# Side-chain changes in a minibinder against Imm1

A glutamine lay at the center of the site on the bacterial immunity protein Imm1, offering hydrogen bonds from a strand amid methionines and tyrosines.

Target sequence: MKLNFKDYAIEPLPERDFLDANSLNDFLEDQRNESMMCKLVSDSGYQLQIGIDGDIGCAQFLSNDDMPPYYMALAPIQIIEEDSHDFDMTGSATYVASEHCLPFDLLKKIVIEFLQTGQRSELVKWEEV

Starting 63-residue minibinder: RPAYVERMSPAPRAFYERQLREVRELLATTTDPRKRALLERAIEHAGQEIYPHMLPKVLREAR

Predicted structure:
Amino acid sequence: MKLNFKDYAIEPLPERDFLDANSLNDFLEDQRNESMMCKLVSDSGYQLQIGIDGDIGCAQFLSNDDMPPYYMALAPIQIIEEDSHDFDMTGSATYVASEHCLPFDLLKKIVIEFLQTGQRSELVKWEEV
Amino acid sequence: RPAYVERMSPAPRAFYERQLREVRELLATTTDPRKRALLERAIEHAGQEIYPHMLPKVLREAR
Repeated sequence: MKLNFKDYAIEPLPERDFLDANSLNDFLEDQRNESMMCKLVSDSGYQLQIGIDGDIGCAQFLSNDDMPPYYMALAPIQIIEEDSHDFDMTGSATYVASEHCLPFDLLKKIVIEFLQTGQRSELVKWEEV
Repeated sequence: RPAYVERMSPAPRAFYERQLREVRELLATTTDPRKRALLERAIEHAGQEIYPHMLPKVLREAR
């Protein structure tokens, strides 16, 4: 299974393909320090839209046509004291409620399982939003 | 830089725009402070990455 990475940044898009878990894990660790939001498009017909901001991440699952239903990964434990986190990307900020704020290591596992299966990870519950 | 929603394909953009219109209409008649805060936050963040897809949940909670 293959993931196509697309950055939400200004530029039309450095795109990357990931075929194996190790290269994807290394990429995510490198991006942790720079904060990002991106989409990971699977040939399964689904995509993850994710945010990474240091130790905090988030994940939204949807079809590749961007139409509903939309699903957000639910954090199994609360990792922030505030009600929300702003994922701030070069003048763009996205509000994410605390119940959708994941530990970064859990986000990585969710993304790796999505690479392998093209589906939502069973490591967490998902909420239709 | 164009806003995230301006880059959406027509169908998901139309769905988003209908949801946002419903949020604004609901805010106009909502008096509960918690629900008003939810709707106002949604309008503030509506055009940002990931957030446009949250509007259905916002509407369910604010109704």

All structures and effects on binding came from a model's assessment of the interface, not from measurement. Each variant altered the binder and was compared with the reference, the best design so far.

## H53->W/R60->F

H53->W/R60->F was predicted to diminish binding greatly. H53 had hydrogen-bonded to that central glutamine, target Q60, and R60 to the backbone of target E128 and V129. The aromatic replacements may have broken these bonds, but the variant could not be placed reliably.

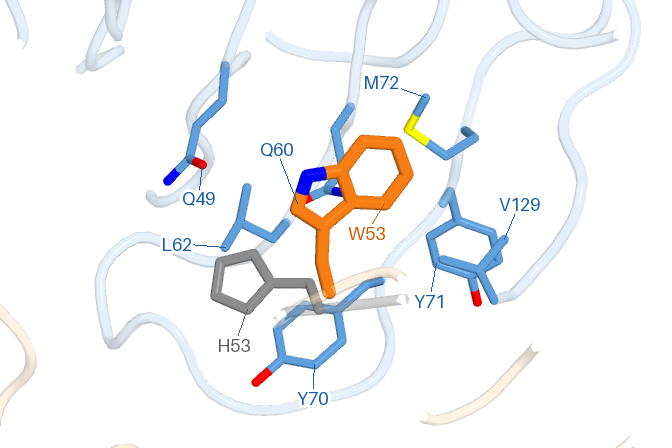
H53->W overlaid on the reference pose, with the old side chain gray, the new one orange and target residues, including Q60, L62 and Y70, blue. Throughout, dashed lines are the polar contacts of just the one model drawn; the description keeps to bonds found in a majority of the models.

## P12->Y

P12->Y was computed to be highly unfavorable. The helix 1 proline had rested against target loop residues D66 and M67, and tyrosine left no dependable pose. A large ring may not fit there.

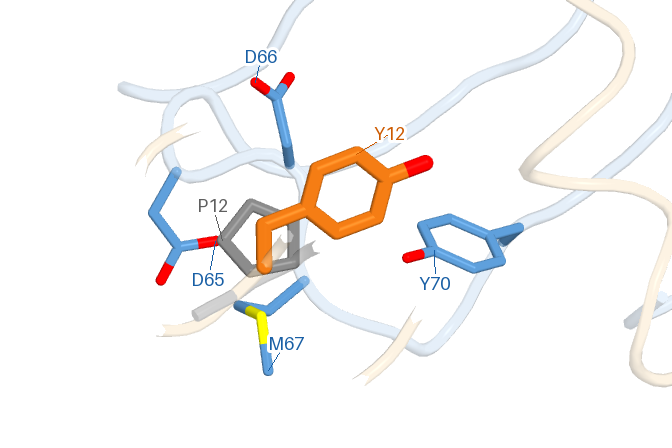
P12->Y beside target D65, D66, M67 and Y70.

## E6->D/P56->H

E6->D/P56->H was predicted to boost binding and became the reference. Loop position 6 made no lasting target contact with either residue. In helix 3, histidine kept proline's contact with target V129 and added E128. Binder Y51 gained packing on target M37 and Q49, while binder Q48 released target A93 and T94. Neither change could be credited alone.

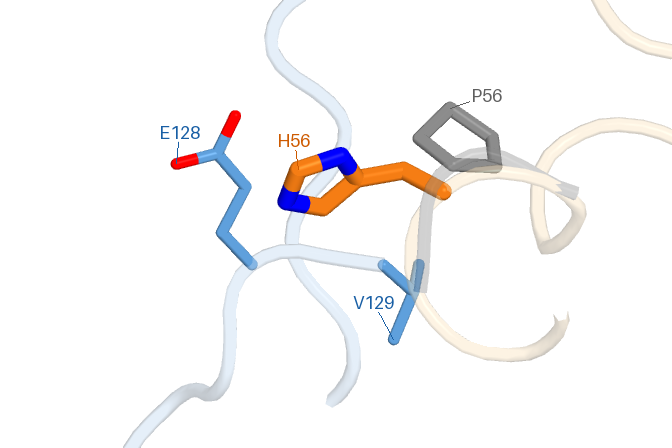
P56->H with target E128 and V129.

## R41->Y/K57->D

R41->Y/K57->D was far less likely to bind, by the model. R41 in helix 2 had hydrogen-bonded to target Y95, and K57 in helix 3 had formed salt bridges with target E99 and E127. No reliable pose emerged, perhaps partly because those acids repelled aspartate.

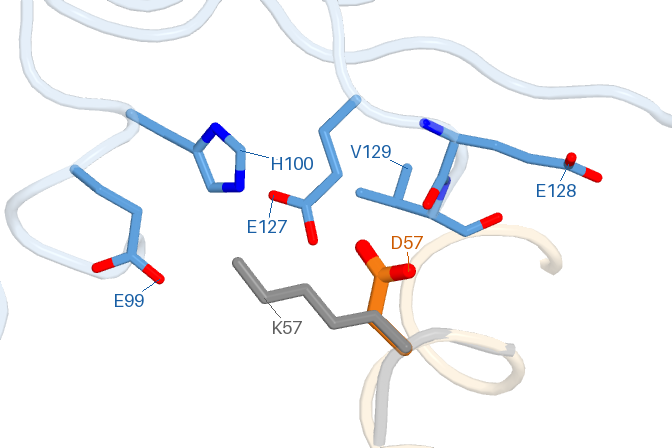
K57->D overlaid on the reference pose near target E99, H100 and E127.

## Y51->K/H56->W

Y51->K/H56->W was predicted to be very harmful. Y51 had lain against target M37, Q49, Q60 and T94, and H56 against the target's C-terminus. A partly buried charge or the bulky indole could have been responsible, but the variant's placement was too uncertain to tell.

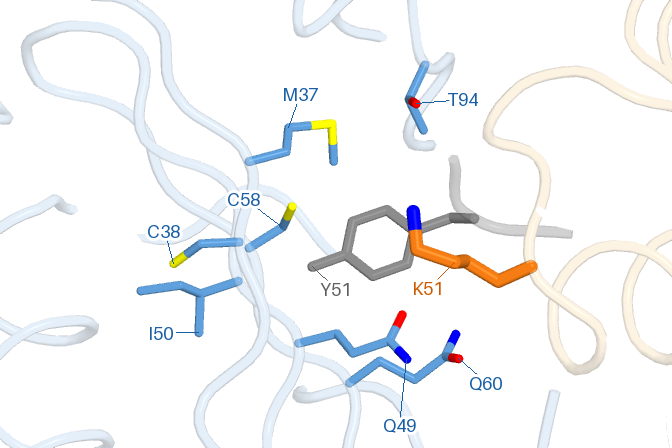
Y51->K overlaid on the reference pose among target M37, Q49, Q60 and T94.

## P12->W/F15->Y

P12->W/F15->Y was expected to be a much weaker binder. P12 and F15 had covered target D66, M67, P68 and Y70. The binder now took a different pose, with W12 on target Q49 and Q60 and Y15 on target V129, suggesting that the enlarged helix face no longer fitted its loop.

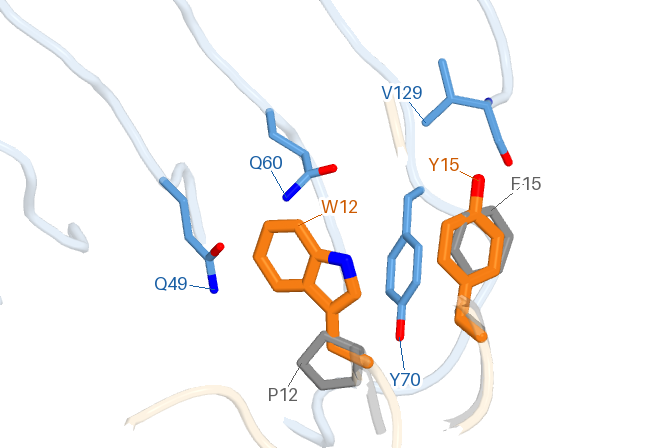
P12->W/F15->Y with target Q49, Q60, Y70 and V129, the old binder overlaid on the new pose.

## P52->A

P52->A was computed to be favorable and was carried forward. Neither residue touched the target steadily, so the effect was probably indirect, perhaps through relaxing the start of helix 3. Binder E49 regained packing on target Y8 and a backbone hydrogen bond to target T94, while binder Y51 left target M37 and Q49.

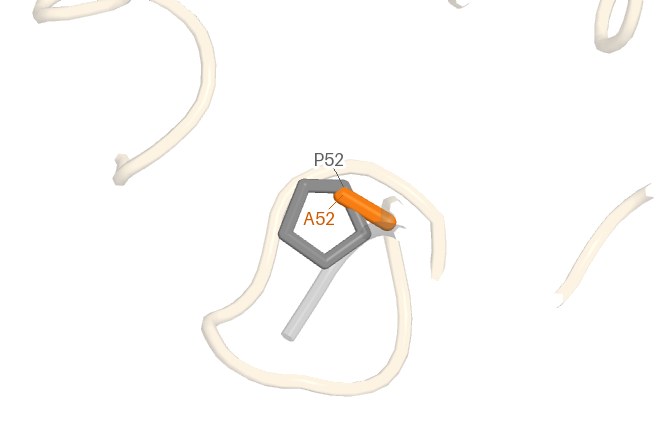
P52->A, with no target residue near enough to draw.

## E49->P/H56->G

E49->P/H56->G was predicted to be helpful, and both changes entered the reference. P49 preserved the contacts with target Y8 and T94 and may have stiffened the binder's loop. G56 only grazed target V129, giving up histidine's packing and backbone bond. Binder R41 and Q48 gained hydrogen bonds to target Y95. The two contributions were not separated.

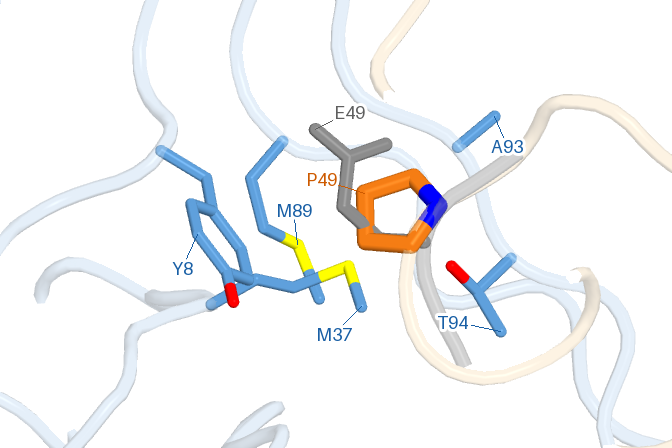
E49->P near target Y8, M37 and T94.

## A11->R/Y51->L

A11->R/Y51->L was predicted to diminish binding. R11 packed against target M67, which alanine had hardly reached, and L51 touched target T94 as well as Y95. However, hydrogen bonds from binder R41 to target Y95 and from binder P49 to target T94 disappeared, possibly outweighing the added packing.

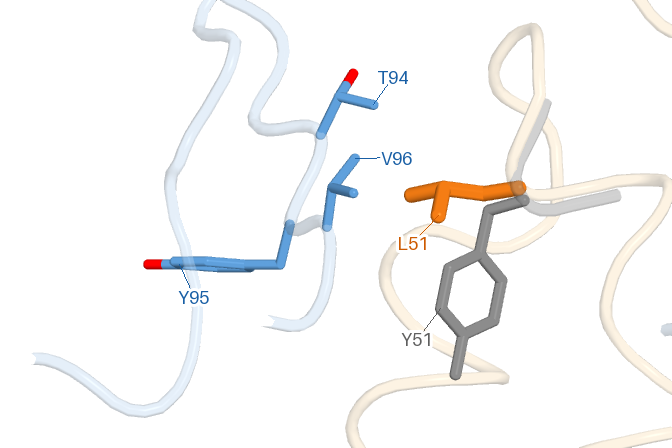
Y51->L beside target T94, Y95 and V96.

## F15->L/H53->F

F15->L/H53->F was less likely to bind, by the model. Leucine retained target P68 but lost Y70, which may prefer an aromatic partner. F53 kept histidine's contacts with target Q60, L62 and Y70 and added Q49 and D66, polar neighbors that a nonpolar ring may suit poorly.

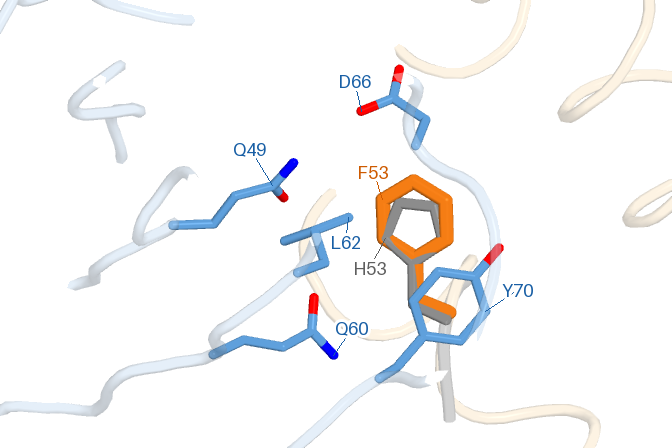
H53->F among target Q49, Q60, L62, D66 and Y70.

## F15->I/I50->M

F15->I/I50->M was computed to be strongly unfavorable. The pose shifted, and position 15 lost target P68 and Y70. M50 stayed in the central pocket but traded target M72 for C58 and lost the backbone bond to target Q60. Either change could have unseated the binder.

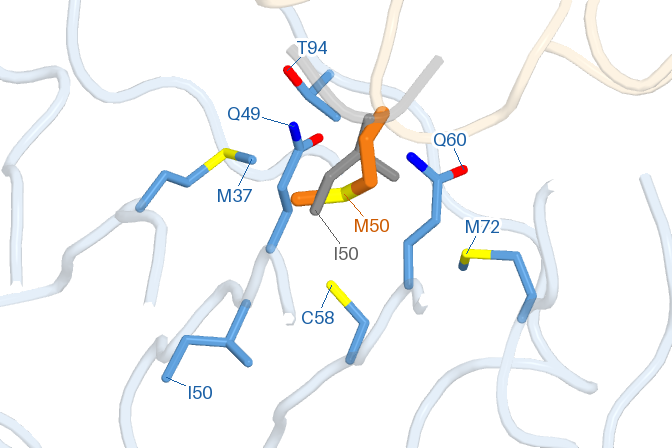
I50->M among target M37, C58, Q60 and M72.

## Y4->Q/H45->Y

Y4->Q/H45->Y was expected to be a weaker binder. Q4 kept the hydrogen bond to target Q49 but lost the ring packing on target Y8. In helix 2, Y45 added target T94 to histidine's contact with Y95, while binder Q48 lost its bonds to the target backbone. The missing ring at position 4 was one plausible cost.

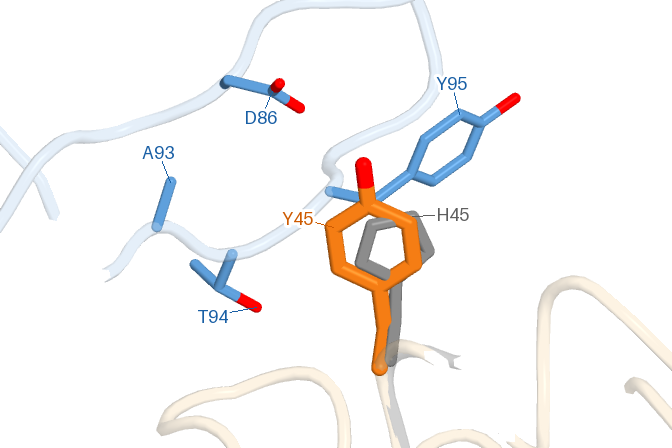
H45->Y near target A93, T94 and Y95.

## I50->V

I50->V was predicted to be harmless, but brought no clear gain and was not kept. Valine lost touch with the target's own I50 yet retained target M37, Q49, Q60 and M72, including the backbone bond to Q60. A smaller branched side chain apparently sufficed.

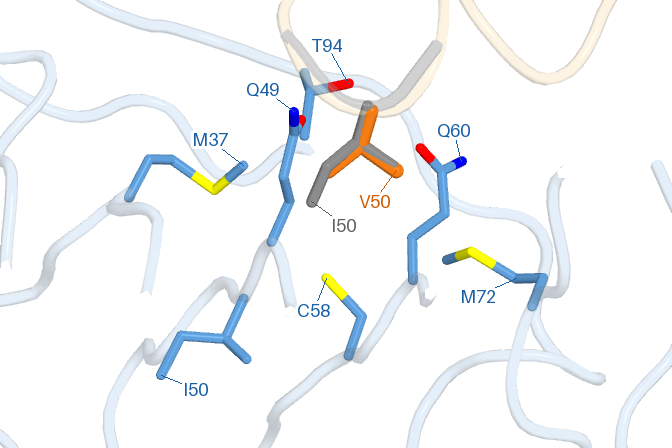
I50->V among target M37, Q49, I50, Q60 and M72.

## H45->F

H45->F was computed to be about neutral, and the reference stood. Phenylalanine extended the packing from target Y95 to A93 and T94, perhaps offsetting the bonds that binder Q48 lost to that strand's backbone.

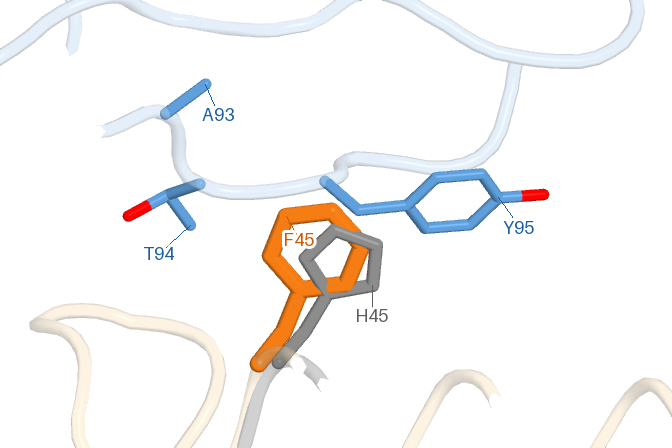
H45->F against target A93, T94 and Y95.

## K57->M

K57->M was predicted to diminish binding sharply. Lysine had paired with target E99 and E127 and hydrogen-bonded to target H100, whereas methionine gave no trustworthy pose. Because methionine is similarly long but uncharged, this lone change pointed to the importance of the charged tip.

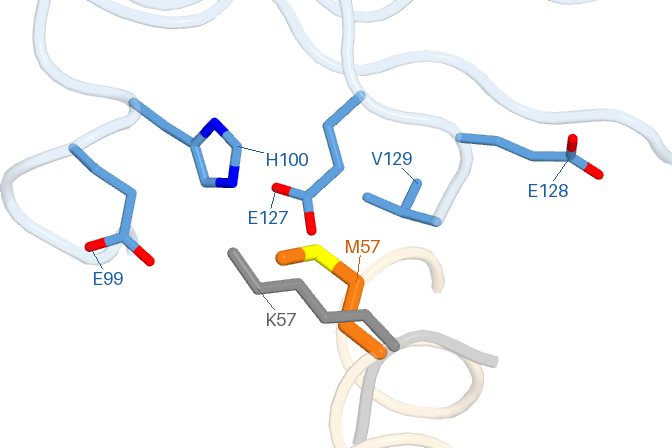
K57->M overlaid on the reference pose near target E99, H100 and E127.

## R41->F/Y51->G

R41->F/Y51->G was predicted to be harmful. F41 still lay against target Y95 but could not supply arginine's hydrogen bond. G51 gave up tyrosine's packing on the same residue, and binder P49 lost its bond to target T94, probably loosening the hold on that strand.

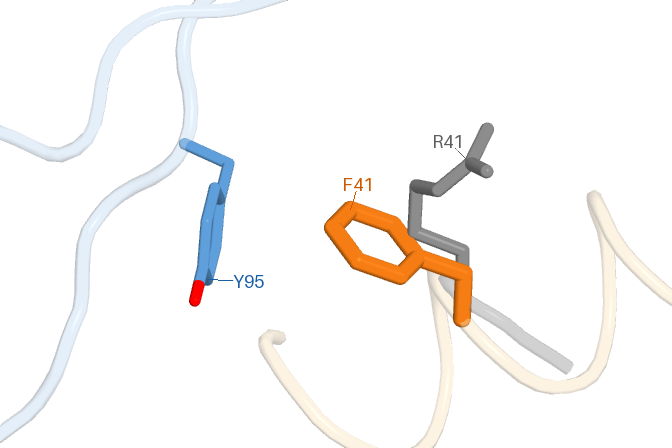
R41->F beside target Y95.

## F15->L/R60->M

F15->L/R60->M was much less likely to bind, by the model. R60 had formed a salt bridge with target E127 and a bond to the E128 backbone. In a shifted pose, M60 met target I10, while L15 left target P68 and Y70 and only brushed A93. Weakening both anchors may have let the binder slide.

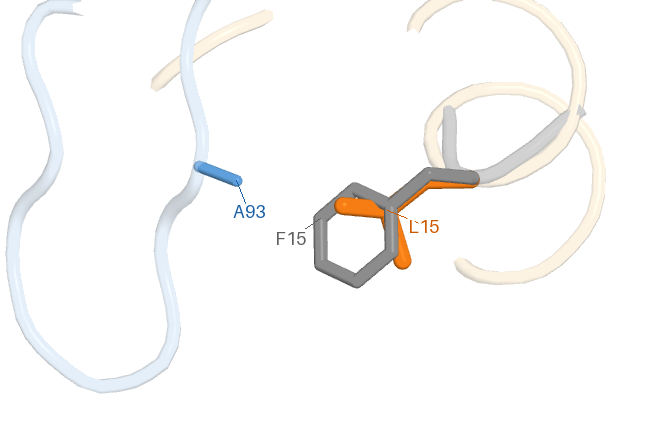
F15->L near target A93, the old binder overlaid on the new pose.

## Y51->D/R60->L

Y51->D/R60->L was computed to be very unfavorable. D51 exchanged packing on target Y95 for a bond to its backbone and contact with T94. L60 made no lasting contact, and binder R41 lost its bond to target Y95. The new interactions apparently could not replace those of the ring and the arginines.

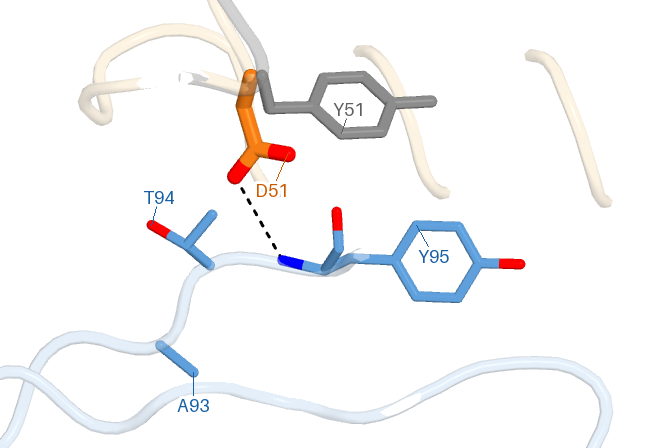
Y51->D beside target A93, T94 and Y95.

## F15->S/R41->M

F15->S/R41->M was expected to be a weaker binder. Serine lost target Y70 and scarcely reached P68, while methionine touched target Y95 without a hydrogen bond. Both losses may have contributed.

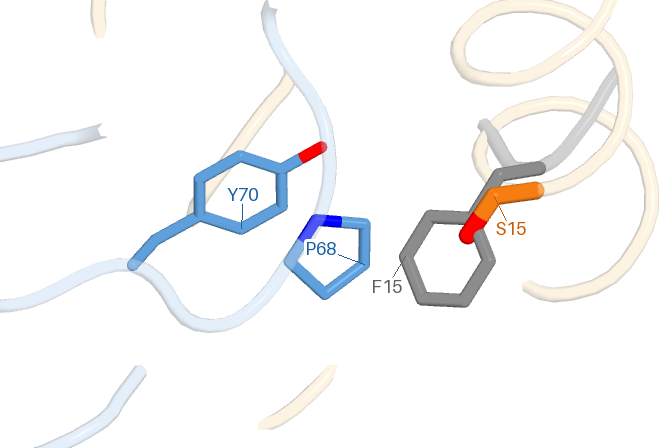
F15->S with target P68 and Y70.

## The final design and what Imm1 wants

The best design carried E6->D/E49->P/P52->A/P56->G. It was predicted to bind far better than the start, with a confidently modelled interface.

Final sequence: RPAYVDRMSPAPRAFYERQLREVRELLATTTDPRKRALLERAIEHAGQPIYAHMLGKVLREAR

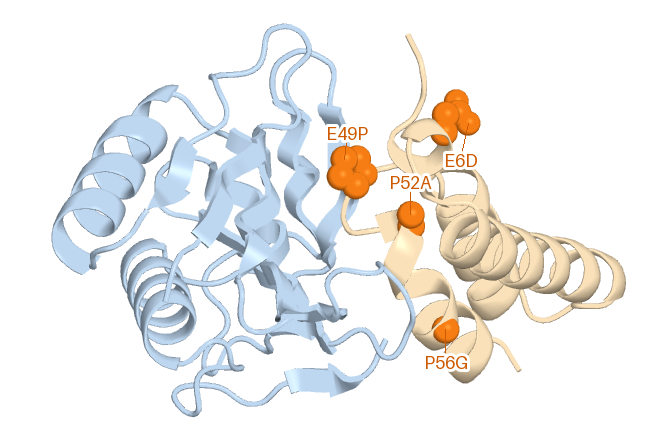
The final complex, with the target pale blue, the binder pale orange and side chains that differ from the start as orange spheres.

The predictions favored positive charge facing target E99 and E127, most clearly binder K57, with R60 supported only by paired changes. At the center, they favored isoleucine or valine at binder position 50, its backbone bonded to target Q60, with H53 nearby. Compact P12 and aromatic F15 suited the target loop from D66 to Y70. Binder R41 and Y51 appeared to suit target Y95, and binder Y4 target Y8, although these, like F15 and H53, were never changed alone. Position 45 accepted histidine or phenylalanine.

The predicted gains came with changes around these anchors, including alanine at 52 and proline at 49 together with glycine at 56. The predictions argued against removing the positive charges, putting a large ring at 12, or trading away aromatic packing and hydrogen bonds, even when the replacement touched more of the target.